Researcher: The target is an NYN domain-containing protein from Antribacter: MTTQRKTRHHIHILKLATGRTLHVVDVENLLGTGALTSDAVRYARQVVTRVVPFAETDATVVGVSSSQAMLALSTWHPALRVAHLGHDGADLALLDALSDDRVARFSAVTICSGDGIFADRIAAIAAQGIRTTVVAPSGCLSHRLRLAAHTVIEIPVPFHPAPATAA

The starting design is a 76-residue minibinder: SESLEELSEEDLKQVKGLGKEGFIIIIPPDVDEEELRRILREHLSIPERWAEKYNIEYSVERRKDGSVVIKIRKKN

The two are predicted to dock like this:
Amino acid sequence: MTTQRKTRHHIHILKLATGRTLHVVDVENLLGTGALTSDAVRYARQVVTRVVPFAETDATVVGVSSSQAMLALSTWHPALRVAHLGHDGADLALLDALSDDRVARFSAVTICSGDGIFADRIAAIAAQGIRTTVVAPSGCLSHRLRLAAHTVIEIPVPFHPAPATAA
Amino acid sequence: SESLEELSEEDLKQVKGLGKEGFIIIIPPDVDEEELRRILREHLSIPERWAEKYNIEYSVERRKDGSVVIKIRKKN
């Protein structure tokens, strides 16, 4: 079956005019830890929403690598919350959230992470004419991801040594 | 065995925090069987028995690659 390229291009242009944004949030990266608390997640949401508008018509996906974070993630709403267990699970959940079928429904995409694993995907999204914004902690944004996005916003993150692990 | 009446405080907090968008748990195929059973018990015992009472919708799907996907959300 032959795909109708002209039809897909026309639909893409109309979606850009609607102004809906898909927000994909790597909350573990923003906070520098996978040990999430309700207060930390609420703080991360406050920081991000001060620099990027989250409209009621937008969609948000928050991804983590542990199912034990479910209560903490409830403080980021509205959002689809995904716990992908296993090594690099948060990255897998968020790369899946950035699928071609999903992003085609939006005129803009925000990725809240400094991780370079997203660079190729963000570059591909930008090449489709979708506006791309990266929100990342200062000093933690990969060079490749900085070059891939149309807009880069660096947010302040307290720069302290990681807290000592409690025994 | 199934005569549990109310949710623990920890479980109730999780139910209250679900919301309409809900929560998806993806368990990769390389998780050993004992760990998988622990995760399923931890996250499905409440929806399975209390779904109508707490207005919870849930599903469990095994993907072709052997991973297990749990979807939990509040109805309407």

Where do they meet?

Modeller: The binder's first strand pairs with a target strand and the loop after it, through backbone hydrogen bonds to Arg81, Ala83 and Leu85. Beside that strand lies a target helix bearing Met70, Leu71 and Leu73, preceded by a loop with Ser67 and Gln68. All structures and effects here come from computation, not experiment.

Researcher: What does L18Q do, in the binder's first helix?

Modeller: It scores far below the starting design. Leu18 hydrogen-bonds through its backbone to the target's Arg81, whereas Gln18 has no steady contact. The pose shifts and the binder's Gly17 also loses its bond to Arg81, although its Glu21 gains a salt bridge there. Since glutamine has the same backbone, leucine's hydrophobic side chain probably helps hold this helix in position.

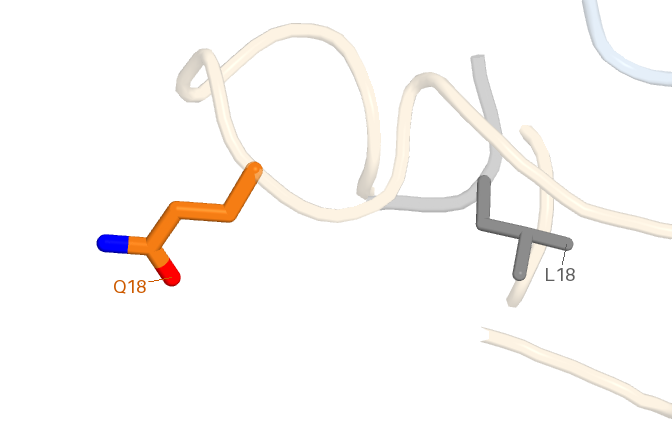
L18Q with the old binder laid onto the new pose, in the close-up colours of gray for old, orange for new and blue for target, though no target residue is near enough to draw. Each close-up shows one of several predicted models, with close polar atoms joined by dashes; the description keeps to bonds found in a majority of the models.

Researcher: And P28I, in the loop after the first strand?

Modeller: The modelled interface deteriorates sharply. Pro28 rests against the target's Leu85, but with isoleucine the binder cannot be placed reliably. Proline's ring restricts the backbone, so it may set the loop's shape in a way that another hydrophobic residue cannot.

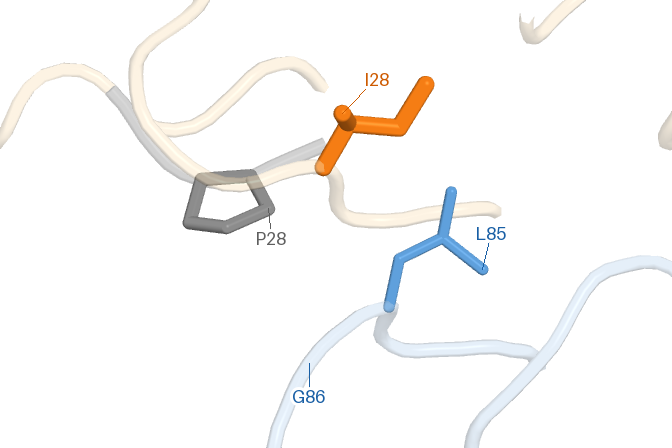
P28I beside target residues Leu85 and Gly86.

Researcher: What about I25H, within that strand?

Modeller: It is predicted to bind worse. Ile25 lies against the target's Ser67, while His25 meets Met70 instead. A polar ring may fit this space less well than a branched hydrocarbon that favors strands.

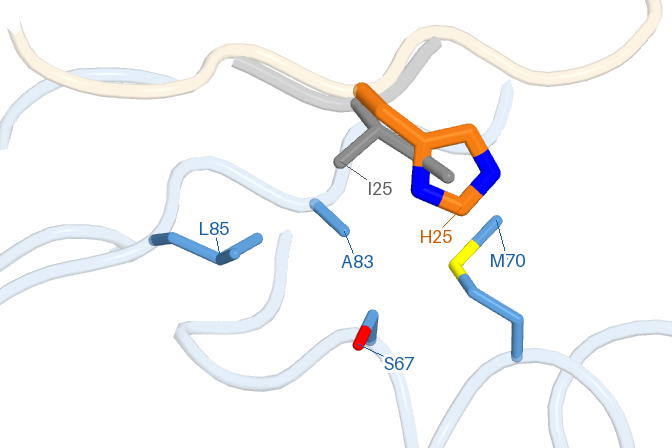
I25H among target residues Ser67, Met70, Ala83 and Leu85.

Researcher: How does F23V fare, on the same strand?

Modeller: This replacement is expected to hurt a great deal. Phe23 spans the target's Met70, Leu73 and Arg81, and the shorter valine misses Leu73. The pose moves, breaking hydrogen bonds from the binder's Gly22 to Arg81 and its His43 to Ser67. The ring's bulk appears to seat the binder.

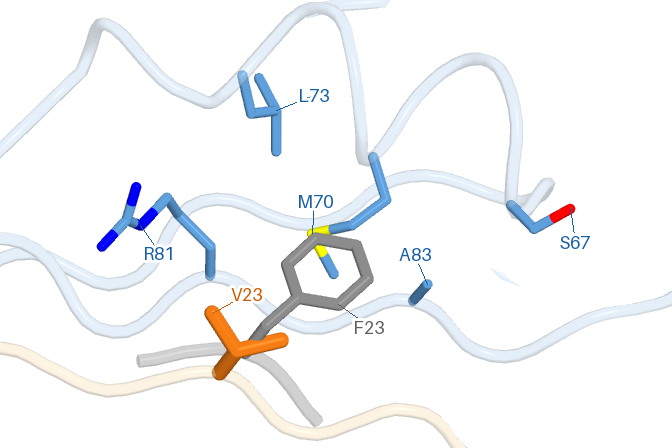
F23V with target residues including Met70, Leu73 and Arg81.

Researcher: And H43Q, in the second helix?

Modeller: It scores about level with the starting design, which remains the working design. His43 lies against the target's Ser67 and hydrogen-bonds to it, while Gln43 only grazes it. That bond seems to contribute little.

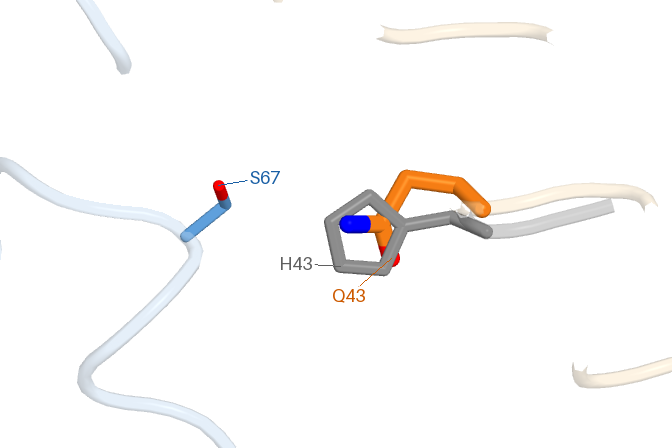
H43Q next to the target's Ser67.

Researcher: What happens with D11E, in the first helix?

Modeller: The modelled interface improves greatly, and this variant becomes the working design. Neither Asp11 nor Glu11 touches the target steadily, and the binder's His43 even loses its hydrogen bond to Ser67, so the contacts do not explain the gain. Glutamate keeps the charge and generally suits helices better than aspartate, so a steadier helix is one possibility.

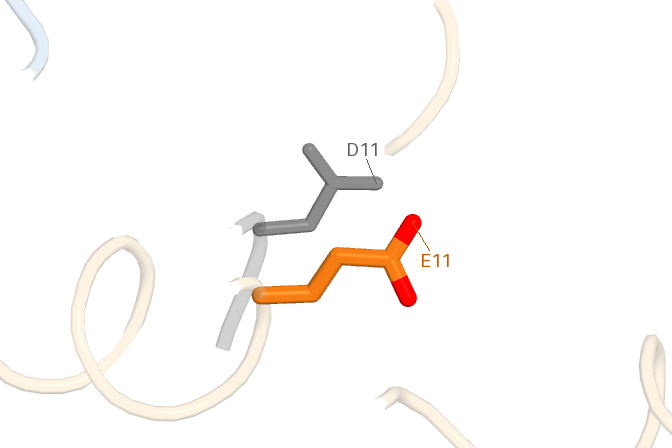
D11E with the old binder laid onto the new pose and no target residue within drawing range.

Researcher: What does L18Q do with Glu11 in place?

Modeller: It scores far below the working design. Gln18 trades the backbone bond to the target's Arg81 for contact with its Glu56. The pose shifts again, and the binder's Gly17 leaves Arg81 while its Gln14 leaves Leu71. New contacts, including the salt bridge from Glu21, do not compensate, which supports a positioning role for leucine.

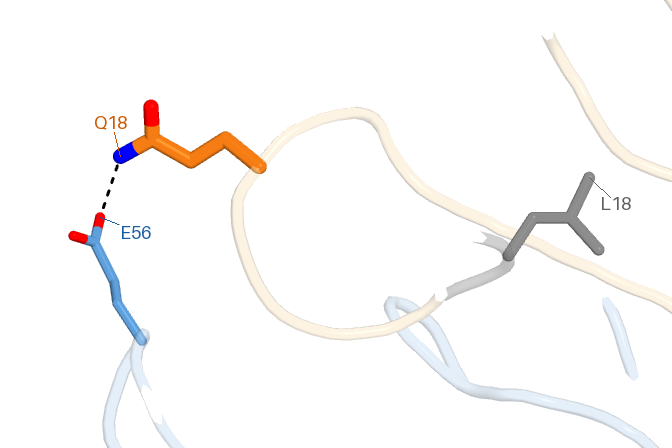
L18Q near the target's Glu56, with the old binder laid onto the new pose.

Researcher: And Q14I, a turn earlier in that helix?

Modeller: It is predicted to bind better, and joins Glu11 in the working design. Gln14 touches only the target's Leu71, whereas Ile14 covers Met70 too. A nonpolar side chain plausibly suits this greasy patch better than an amide does. Elsewhere, the binder's Ile72 reaches Met70, its Ile25 reaches Leu85, and its His43 hydrogen-bonds to the backbone of Ser67.

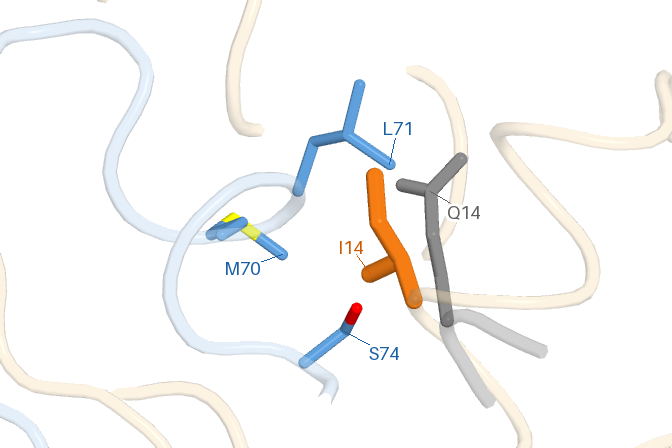
Q14I beside target residues Met70, Leu71 and Ser74.

Researcher: What about H43N?

Modeller: The modelled interface is about as good as before, so histidine stays. Asn43 keeps contact with the target's Met70 but gives up Ser67, hydrogen bond included. At the target's Leu85, the binder's Ile27 takes over from Ile25. As with glutamine here, the link to Ser67 looks dispensable.

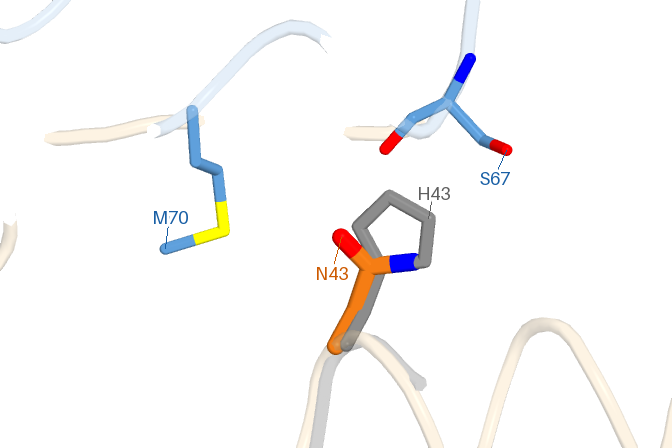
H43N with target residues Ser67 and Met70.

Researcher: And D32S, in the loop before the second helix?

Modeller: It is expected neither to help nor to hurt, and is not kept. Neither Asp32 nor Ser32 makes steady contact with the target, which may be why losing the charge matters so little.

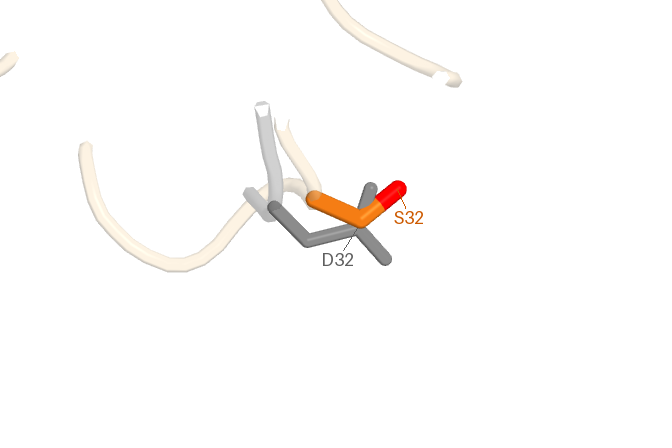
D32S, with no target residue close enough to show.

Researcher: What does E42R do, in the second helix?

Modeller: It scores below the working design. Glu42 brushes the target's Ser67 and Gln68, and Arg42 brushes only Gln68. The binder's Ile72 loses Met70, its His43 bond moves off the backbone of Ser67, and its Phe23 gains Ser74. The long, positive side chain may disturb nearby packing, but such faint contacts leave the cause uncertain.

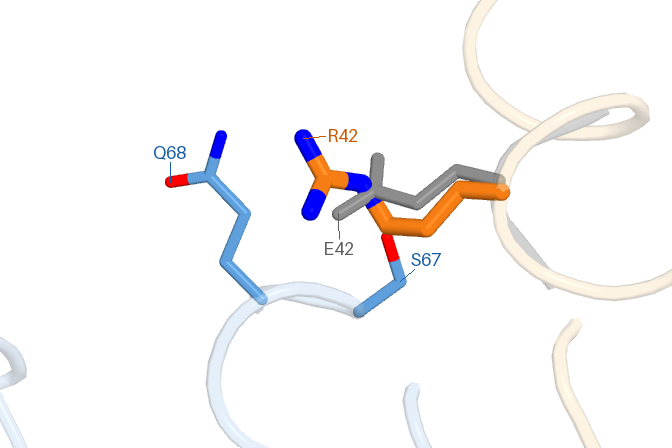
E42R near target residues Ser67 and Gln68.

Researcher: And G17L, in the first helix?

Modeller: This variant is predicted to bind far worse. Leu17 keeps glycine's backbone bond to the target's Arg81 and adds contact with Ser74 and His77. However, the binder's His43 loses both Met70 and its bond to the Ser67 backbone, and its Ile25 loses Leu85. Glycine probably permits a close approach that leucine obstructs, so added contact here costs contact elsewhere.

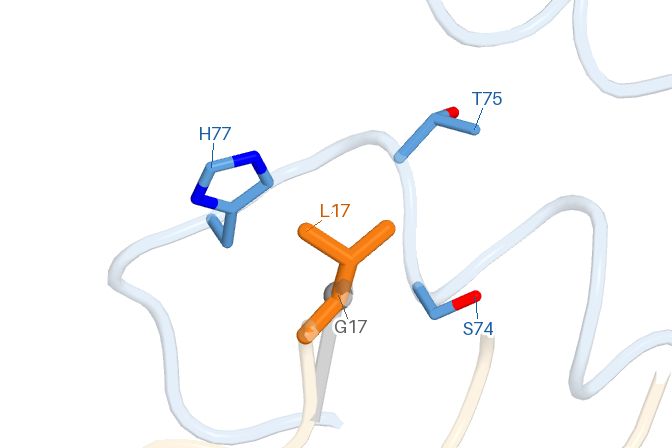
G17L against target residues Ser74, Thr75 and His77.

Researcher: What about I26L, in the first strand?

Modeller: It scores much the same, and isoleucine stays. Both residues lie against the target's His84 and form backbone hydrogen bonds with Ala83 and Leu85. Those bonds do not involve the side chain, which likely explains the tolerance.

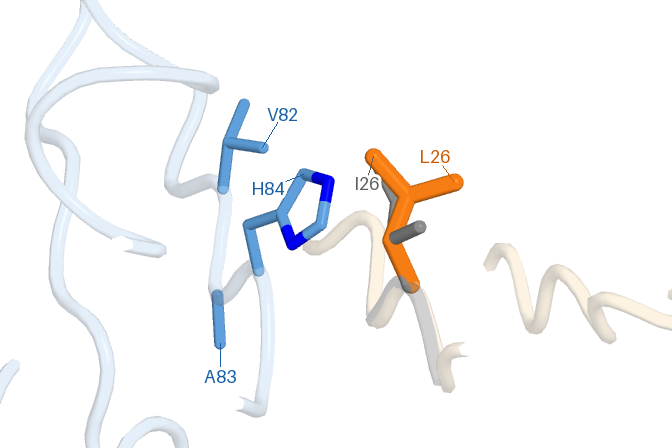
I26L alongside target residues Val82, Ala83 and His84.

Researcher: How does E42I compare?

Modeller: The modelled interface neither improves nor deteriorates appreciably, so Glu42 remains. Isoleucine gives up the light contact with the target's Ser67 and Gln68. That suggests arginine's penalty comes from something it adds, since removing the negative charge is tolerated.

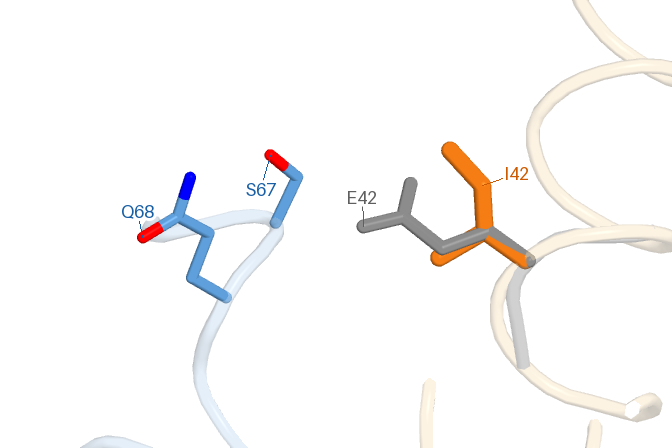
E42I with target residues Ser67 and Gln68.

Researcher: And I26V?

Modeller: It is predicted to bind about equally well and is not adopted. The smaller valine retains the backbone bonds to the target's Ala83 and Leu85, and still touches His84. All three aliphatic residues appear to serve here.

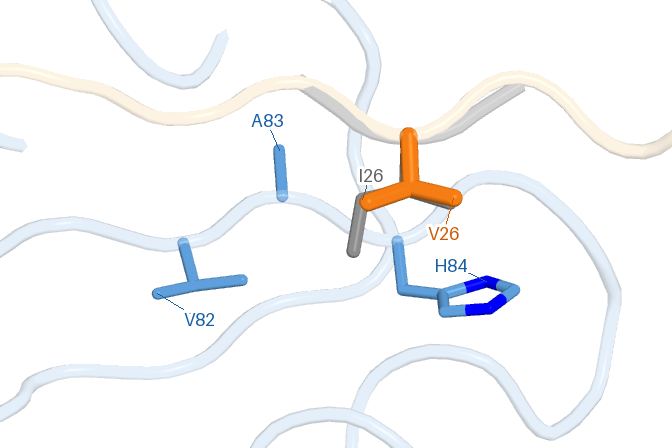
I26V beside target residues Val82, Ala83 and His84.

Researcher: What does E21Y do, in the loop before that strand?

Modeller: It scores on a par with the working design and is left out. Tyrosine touches the target's Pro78, Ala79 and Leu80, just as glutamate does. The ring finds no new partner, and the charge seems unnecessary.

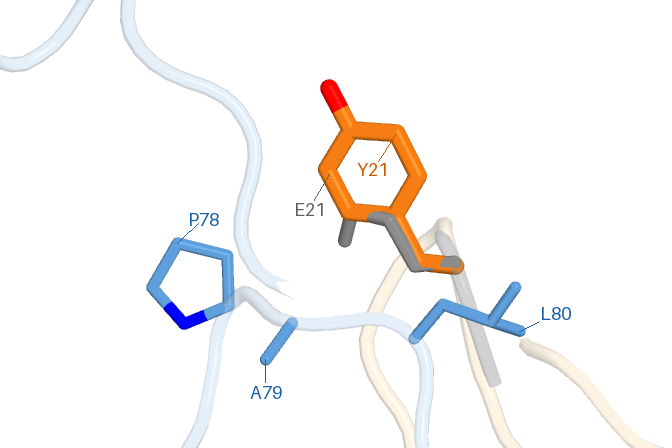
E21Y next to target residues Pro78, Ala79 and Leu80.

Researcher: Which design is best overall?

Modeller: The one carrying D11E and Q14I, which scores far above the start and has a confidently predicted interface: SESLEELSEEELKIVKGLGKEGFIIIIPPDVDEEELRRILREHLSIPERWAEKYNIEYSVERRKDGSVVIKIRKKN

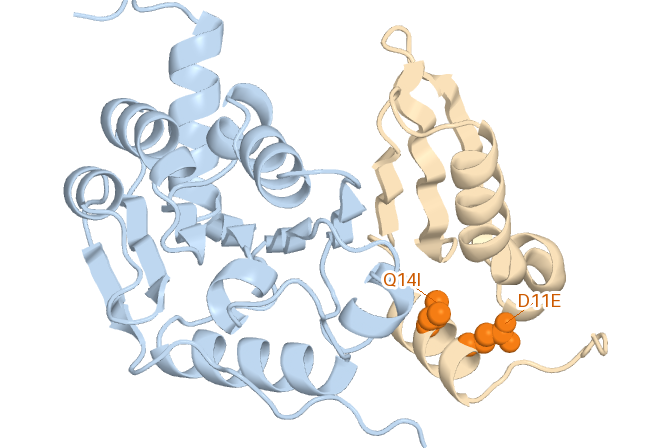
The final complex, with the target pale blue, the binder pale orange and the side chains that differ from the start as orange spheres.

Researcher: So what does this target want from a binder?

Modeller: The predictions favor backbone pairing from the binder's Gly22, Ile24 and Ile26 to the target's Arg81, Ala83 and Leu85, with hydrophobic cover alongside. That means the binder's large Phe23 over Met70 and Leu73, its Ile14 on Met70 and Leu71, and its Ile25 and Pro28 at Leu85. In the binder's first helix, they favor Glu11, tiny Gly17 and hydrophobic Leu18, the latter two bonding to Arg81 through their backbones.

Binder positions 21, 26, 32 and 43 tolerate the replacements tried, and 42 accepts isoleucine. The predictions argue against bulk at 17, a smaller side chain at 23, polar residues at 18 or 25, isoleucine in place of Pro28, and arginine at 42.